The target is acyl carrier protein.

Target sequence: MSDVAKRVKEIIAEQLGVDEAQAVSEASFMDDLGADSLDTVELVMALEEEFDIEIPDEDAEKIQTVQDAIDYITEHT

Starting nanobody, numbered sequentially along the chain: QLQLVESGGGLVQAGGSMRLSCAASRNIAAYLVGWHRQAPGKQRELVAKILRDLTGYADSVKGRFTISRDNTKNTVYLQMNSLKVEDTAVYYCAASESRRSPSYWGQGTQVTVSS

The two are predicted to dock like this:
């Protein structure tokens, strides 16, 4: 597991209040991890701050699973 | 110093609609802006958030409330449709530069939904 992937999973677990073991790559934030859309906005902002990037809103709307977040951060860092 | 002023509250019958405004004293386009509400005897709760154009809502208002903004007026709106008596509360807008920065708060506007 890459350092980026590990850190992204830690942030997701922290923001959504789940175990890191639940944050498997295919897990959907809303369907599998219990996030609502307020949580999703907070998660996007948390990722931006941790990795010092800005995620355009159109890209943020496409980040729906743990792997989506990992892929996005990996490609943009 | 950022100042926020809410307006647009009042009395409305259940099933009705109302739009709240949160006017900022300067540009807040990059701020995280949220609407919160506090009913009598209850804790303040987050209702909606907007980050740029990315929006989120509490489950209790999803599909009925819409947060939006007009950056030319430094104003964030909360459109409230299909209002219920349980939506009765003082509504506050809050804005912050980041998740970890302190929030600036307005003084609130009362919304009363009568049956």
């Amino acid at each position: 597991m890459s350092d980026v992937a590990k850190r992204v999973k830690e942030i997701i677990a922290e923001q959504l209040g789940v175990d890191e073991a639940q944050a498997v790559s295919e897990a959907s934030f809303m369907d599998d991890l219990g996030a609502d859309s307020l949580d999703t906005v907070e998660l996007v902002m948390a990722l931006e701050e941790e990795f010092d990037i800005e995620i355009p809103d159109e890209d943020a709307e496409k980040i729906q699973t743990v792997q989506d977040a990992i892929d996005y951060i990996t490609e943009h860092t | 110093q950022l100042q926020l002023v809410e307006s647009g509250g009042g009395l409305v019958q259940a099933g009705g609609s109302m739009r709240l405004s949160c006017a900022a004293s300067r540009n807040i386009a990059a701020y995280l802006v949220g609407w919160h509400r506090q009913a009598p005897g209850k804790q303040r709760e987050l209702v909606a958030k907007i980050l740029r154009d990315l929006t989120g809502y509490a489950d209790s208002v999803k599909g009925r409330f819409t947060i939006s903004r007009d950056n030319t007026k430094n104003t964030v709106y909360l459109q409230m449709n299909s209002l219920k008596v349980e939506d009765t509360a003082v509504y506050y807008c809050a804005a912050s530069e980041s998740r970890r920065s302190p929030s600036y708060w307005g003084q609130g506007t009362q919304v009363t939904v009568s049956s």

All structures and outcomes here are computed predictions, and experiments might show something different.

Problem: In round 1, how does the starting binder fare with the CDR2 replacements p.Leu54Asn and p.Ala58Leu?

Solution: It ranks far lower. Binder Leu54 normally rests against target Val41, Val44 and Ala60, while Ala58 just grazes target Leu38. Polar asparagine probably suits that hydrophobic patch poorly, but the variant cannot be placed reliably and neither replacement is isolated. The start remains the best design so far.

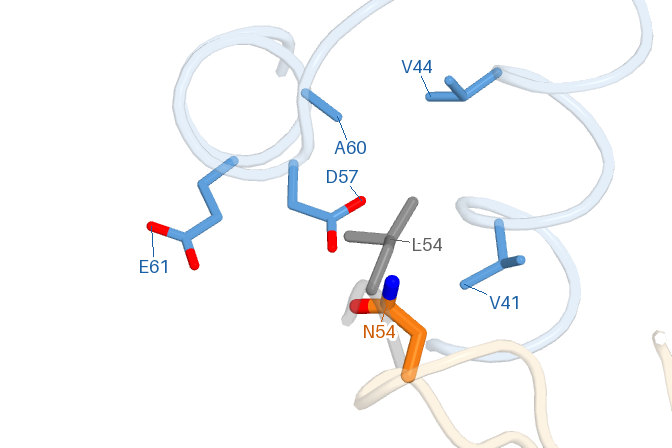
Binder p.Leu54Asn is shown near target Val41, Val44 and Ala60, with the old side chain gray, the new one orange and target residues blue. Here and below, any dashes link polar atoms that lie close in one sampled model; the discussion ignores those that don't recur across predictions.

Problem: What follows from p.Arg52Lys and p.Gly56Leu in the binder's CDR2?

Solution: The variant is far inferior to the start by the score and is dropped. Binder Arg52 forms salt bridges with target Glu48, Glu54 and Asp57, which lysine's smaller charged tip may not span. Leucine also adds bulk where binder Gly56 skims target Ser37, Leu38 and Val41. With no dependable model of the complex, either could be responsible.

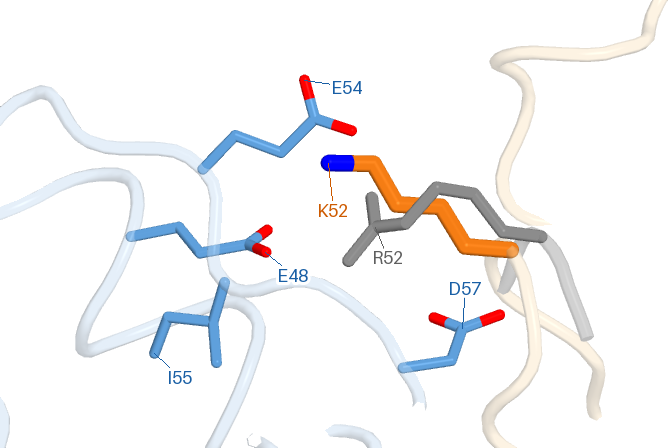
Binder p.Arg52Lys is overlaid on the earlier pose, beside target Glu48, Glu54, Ile55 and Asp57.

Problem: Round 3 pairs p.Tyr57Asn in CDR2 with p.Arg99Ser in CDR3. Where does this binder rank?

Solution: It ranks about level with the start, which is retained. Binder position 57 hydrogen-bonds to target Ser37 through its backbone, so asparagine can do the same. Binder Ser99 gives up arginine's packing against target Ala46 and Glu49 but adds a hydrogen bond to Glu49, perhaps in compensation. Binder Lys49 also loses touch with target Leu38.

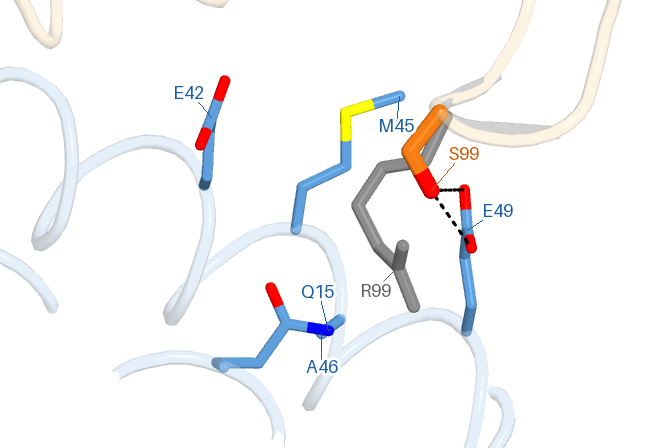
Binder p.Arg99Ser is shown with target Met45, Ala46 and Glu49.

Problem: How does the binder respond to p.Arg52His and p.Leu54Trp, both in CDR2?

Solution: It ranks far below the start, and neither is kept. No trustworthy arrangement emerges, so the reasons are inferred. Histidine is shorter than arginine and mostly neutral, an unlikely partner for the target's acidic cluster, and tryptophan may be too large for the patch at target Val41, Val44 and Ala60.

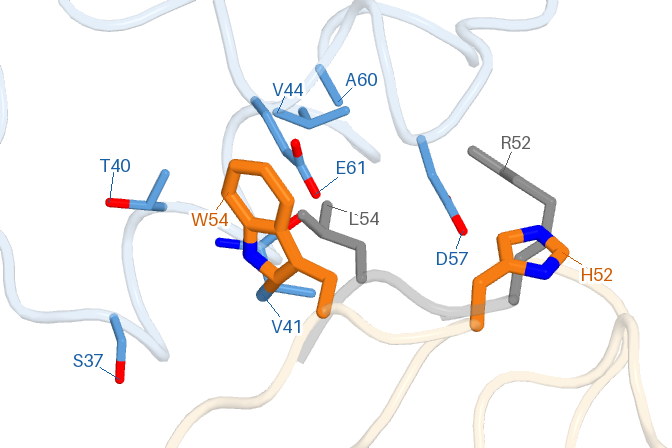
Binder p.Leu54Trp and p.Arg52His appear with target Val41, Val44, Asp57 and Ala60.

Problem: What happens in round 5, when the binder takes p.Leu32Met in CDR1 and p.Lys49Arg in CDR2?

Solution: It ranks far higher than the start and becomes the best design so far. Where binder Leu32 meets only target Met45, the longer, flexible methionine also reaches Val41 and Glu42. Binder Arg49 preserves the salt bridge to target Glu42, adds a hydrogen bond to the backbone of target Leu38 and lies against Val41. The extra reach plausibly improves the fit, although binder Arg52 stops packing against target Glu54. The credit belongs to the pair.

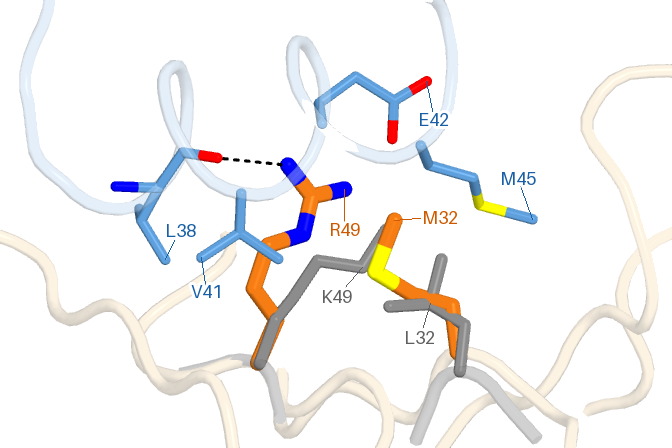
Binder p.Lys49Arg and p.Leu32Met face target Leu38, Val41, Glu42 and Met45.

Problem: Building on round 5, what do p.Ser96Lys and p.Ser98Arg do in the binder's CDR3?

Solution: The result is superior by the score, and both are carried forward. The serines contribute little contact, whereas binder Lys96 forms a salt bridge with target Glu42, and binder Arg98 lies against target Glu49 and pairs with its charge. Binder Arg100 also gains a salt bridge to target Glu14, while binder Met32 slips off target Val41. Long, positive side chains appear to suit this acidic surface.

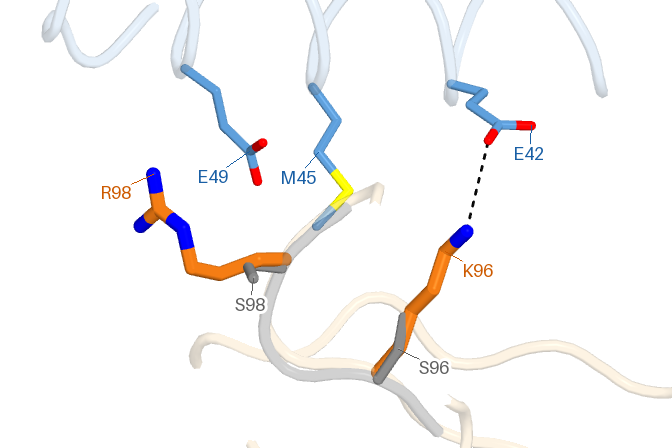
Binder p.Ser98Arg and p.Ser96Lys are drawn with target Glu42, Met45 and Glu49.

Problem: Round 7 makes a single replacement in the binder's CDR2, p.Gly56Tyr. What is its effect?

Solution: The variant ranks far lower than the round 6 design and is discarded. Glycine, having no side chain, can sit close to target Ser37, Leu38 and Val41. There is probably no room for an aromatic ring, though the predicted complex is too uncertain to show a clash.

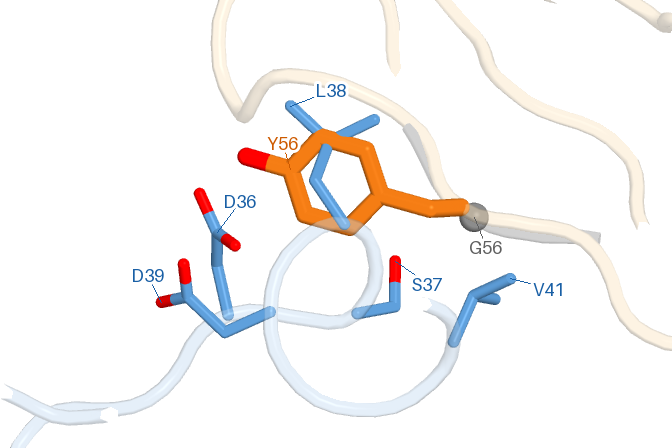
Binder p.Gly56Tyr is superimposed on the earlier pose, near target Ser37, Leu38 and Val41.

Problem: How does a binder with p.Asp53His in CDR2 and p.Arg98Tyr in CDR3 compare?

Solution: It roughly ties with the round 6 design, which stays in place. Binder His53 removes a negative charge beside target Asp57 and retains the backbone hydrogen bond to it. Binder Tyr98 still leans on target Glu49 but cannot form a salt bridge. These effects may cancel, or both may be small.

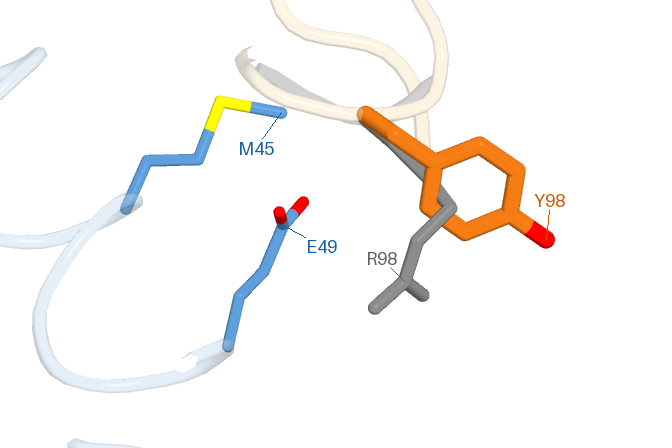
Binder p.Arg98Tyr is shown beside target Met45 and Glu49.

Problem: In round 9, what comes of p.Arg99Val alone in the binder's CDR3?

Solution: This variant ranks higher and is now the best design so far. Valine gives up the salt bridge and packing that arginine has with target Glu49 in the round 6 design, but keeps the backbone hydrogen bond. It nestles against target Glu42 and Met45 as well as Ala46, and binder Met32 regains target Val41. Compact nonpolar packing on this helix seems worth more here than another charge.

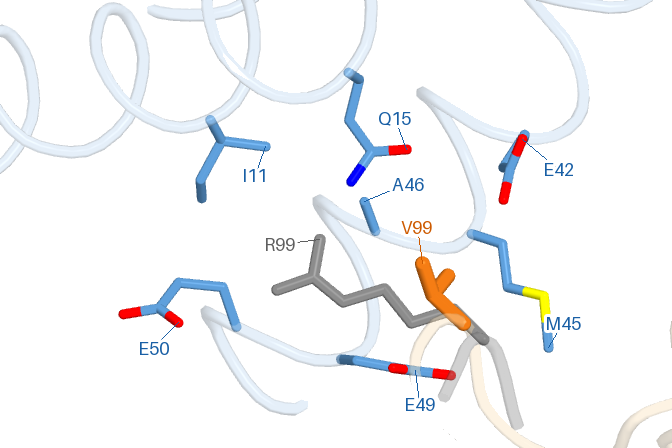
Binder p.Arg99Val sits among target Glu42, Met45, Ala46 and Glu49.

Problem: What if the binder now takes p.Arg49Lys in CDR2 and p.Arg98Ser in CDR3?

Solution: It is inferior by the score, so both arginines stay. Binder Lys49 still pairs with the charge of target Glu42, but loses the packing there and the hydrogen bond to the backbone of target Leu38. Binder Ser98 only brushes target Met45 and Glu49. Either change could account for the drop.

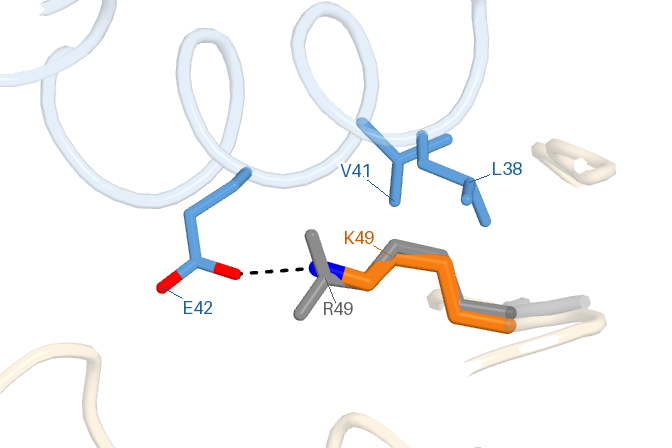
Binder p.Arg49Lys is shown with target Leu38, Val41 and Glu42.

Problem: Round 11 combines p.Arg49Lys with p.Asp53Ser, both in the binder's CDR2. How does it do?

Solution: It ranks lower than the round 9 design and is set aside. Binder Ser53 trades a like charge near target Asp57 for an added hydrogen bond, which looks favorable. However, binder Lys49 loses the same contacts as in round 10. That shared replacement is the likelier cause, suggesting that arginine supplies more than charge.

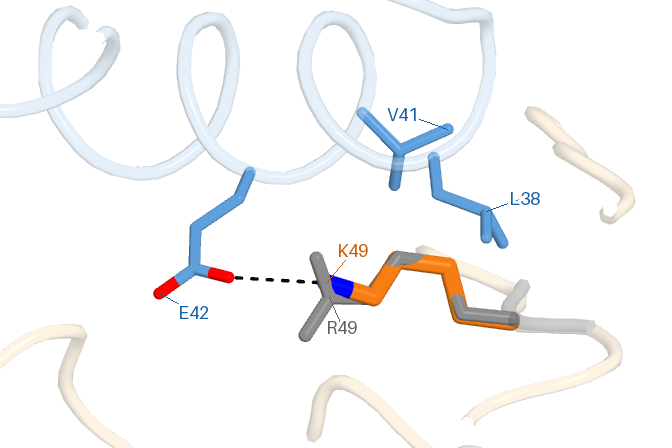
Target Leu38, Val41 and Glu42 are drawn around binder p.Arg49Lys.

Problem: What is the outcome of p.Leu51Phe with p.Gly56Lys in the binder's CDR2?

Solution: By the score it is far inferior, and neither is adopted. Binder Phe51 touches target Val41 as well as Met45, and binder Lys56 forms salt bridges with target Asp36 and Asp39. Yet the nanobody shifts: its Leu46 leaves target Leu38, which its Leu54 now meets, and its Arg49 loses both target Val41 and the hydrogen bond to Leu38. Given round 7, a side chain at position 56 probably forces the move, at a cost the new contacts do not repay.

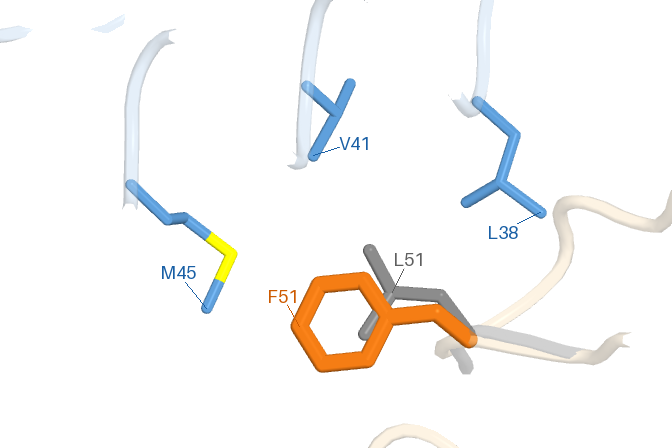
Binder p.Leu51Phe appears near target Leu38, Val41 and Met45, with the old binder overlaid on the new pose.

Problem: Where do p.Met32His in CDR1 and p.Arg49Tyr in CDR2 leave the binder?

Solution: They leave it ranked far lower, and the round 9 design stands. Binder Met32 and Arg49 both fit against target Val41 and Glu42. Rigid rings may not follow that surface as flexible chains do, and tyrosine forfeits the salt bridge to Glu42. This is inference, since the variant has no reliable placement.

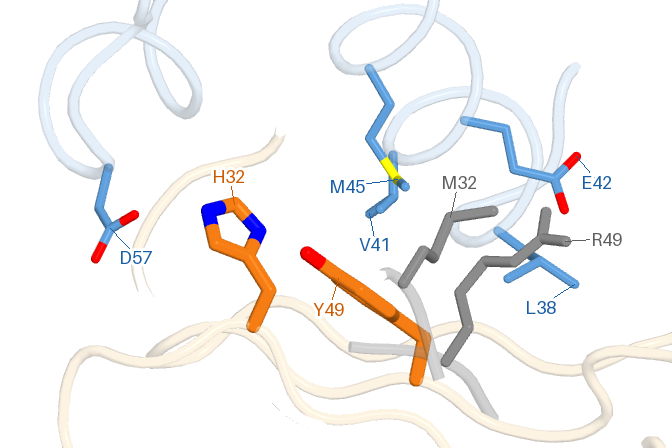
Binder p.Arg49Tyr and p.Met32His are shown with target Leu38, Val41, Glu42 and Met45.

Problem: Round 14 reverses a charge in the binder's CDR2 with p.Asp53Lys. What results?

Solution: The ranking is essentially unchanged, and Asp53 is retained. Lysine removes the like charge near target Asp57 and keeps the backbone hydrogen bond, but forms no salt bridge. Neighboring binder Leu54 loses its own backbone bond to Asp57. Charge at position 53 seems to matter little.

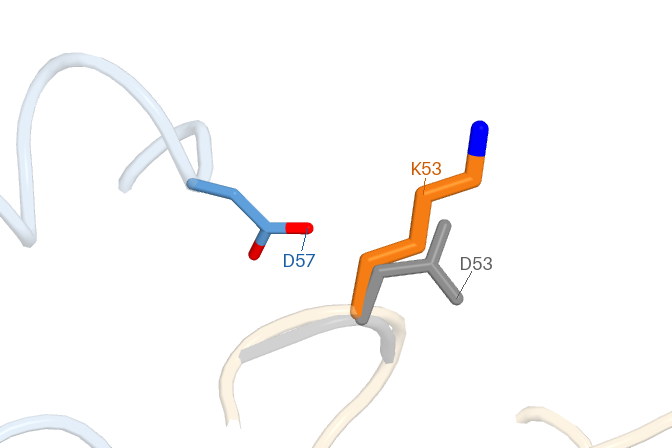
Binder p.Asp53Lys is drawn next to target Asp57.

Problem: How does the binder fare with only p.Arg52Ser, in CDR2?

Solution: It ranks far lower than the best design so far, so Arg52 stays. Serine scarcely reaches target Asp57. The salt bridges to target Glu48, Glu54 and Asp57 vanish, along with the hydrogen bond to the backbone of target Ile55. Because this replacement stands alone, it shows how heavily predicted binding depends on that arginine.

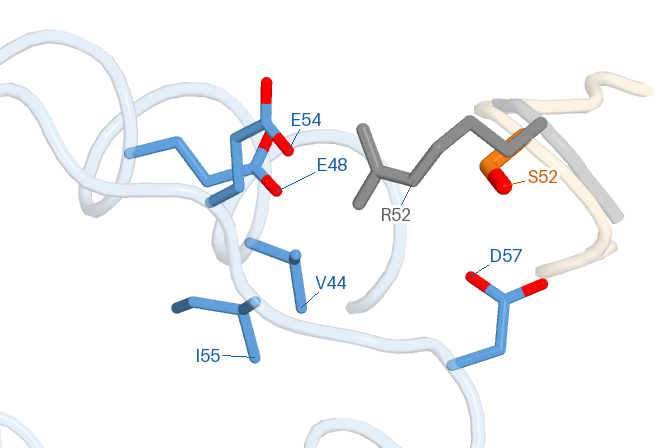
Binder p.Arg52Ser faces target Glu48, Glu54, Ile55 and Asp57.

Problem: In round 16, what do the binder's CDR2 replacements p.Leu51Val and p.Tyr57Thr bring?

Solution: The pair is inferior by the score and is not kept. The shorter binder Val51 contacts target Val41 instead of Met45, and binder Met32 loses its hold on Val41. Binder Thr57 maintains the backbone hydrogen bond to target Ser37, as asparagine does in round 3, so altered packing around position 51 is the more plausible cause.

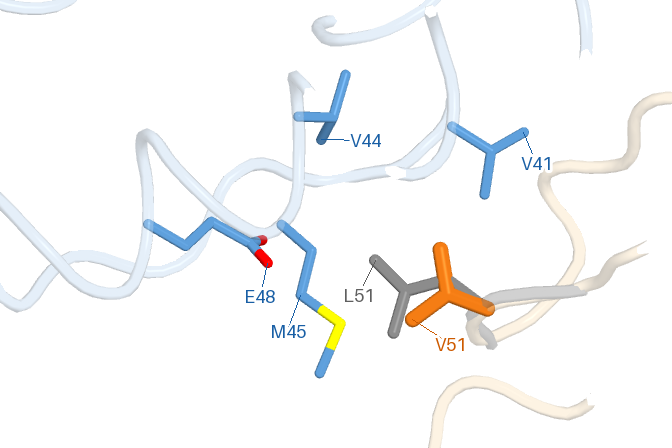
Binder p.Leu51Val is shown with target Val41, Val44, Met45 and Glu48.

Problem: How do p.Leu51Lys and p.Arg52Lys, adjacent in CDR2, affect the binder?

Solution: It ranks lower than the round 9 design. Binder Lys51 stays against target Met45 and gains a salt bridge to Glu48, but binder Lys52 merely grazes target Glu54, Pro56 and Asp57. Positive charge alone apparently cannot replace arginine's broad, hydrogen-bonding tip.

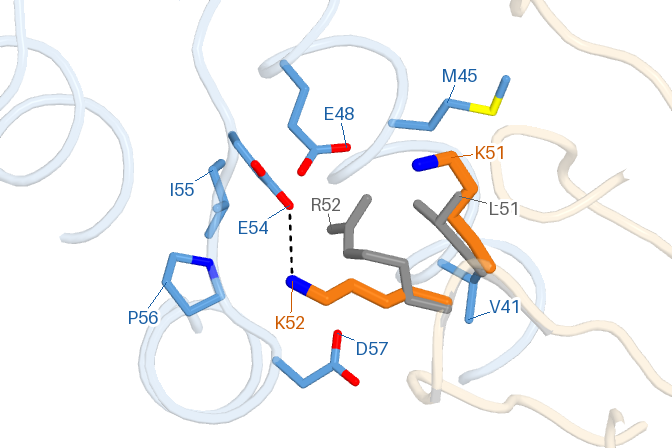
Binder p.Arg52Lys and p.Leu51Lys appear with target Met45, Glu48, Glu54 and Asp57.

The best design overall comes from round 9 and carries p.Leu32Met, p.Lys49Arg, p.Ser96Lys, p.Ser98Arg and p.Arg99Val. It ranks far higher than the start, and its interface is predicted with confidence.

Final sequence: QLQLVESGGGLVQAGGSMRLSCAASRNIAAYMVGWHRQAPGKQRELVARILRDLTGYADSVKGRFTISRDNTKNTVYLQMNSLKVEDTAVYYCAAKERVRSPSYWGQGTQVTVSS

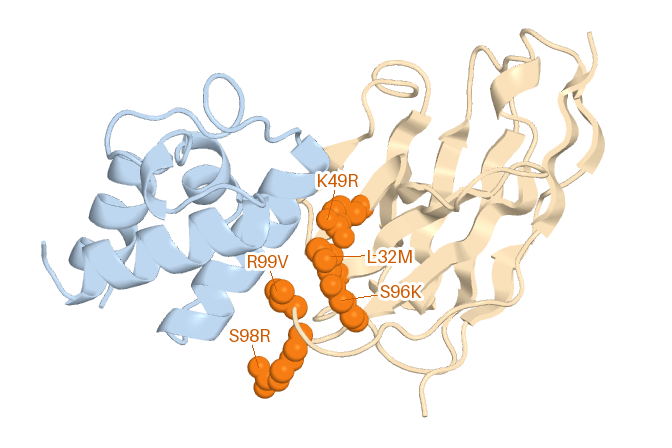
The whole final complex is shown with the target pale blue, the binder pale orange and side chains that differ from the start as orange spheres.

Against this target, the predictions favor positive side chains arranged around a hydrophobic center. Binder position 52 needs arginine to engage target Glu48, Glu54 and Asp57, and arginine is also preferred at binder position 49, where it links target Glu42 and the Leu38 backbone. Binder Lys96 and Arg98, introduced together, complement target Glu42 and Glu49. For the nonpolar surface around target Val41, Val44, Met45 and Ala46, the predictions favor moderately sized hydrophobic residues: binder Met32, Leu51, Leu54 and Val99. Binder positions 53 and 57 bond through the backbone and appear more tolerant.

The predictions argue against replacing binder Gly56 with a large side chain, even one that gains salt bridges, and against shortening either CDR2 arginine. Rings at binder positions 32, 49 and 54, or a polar residue at 54, also look unfavorable, though that evidence comes only from paired replacements.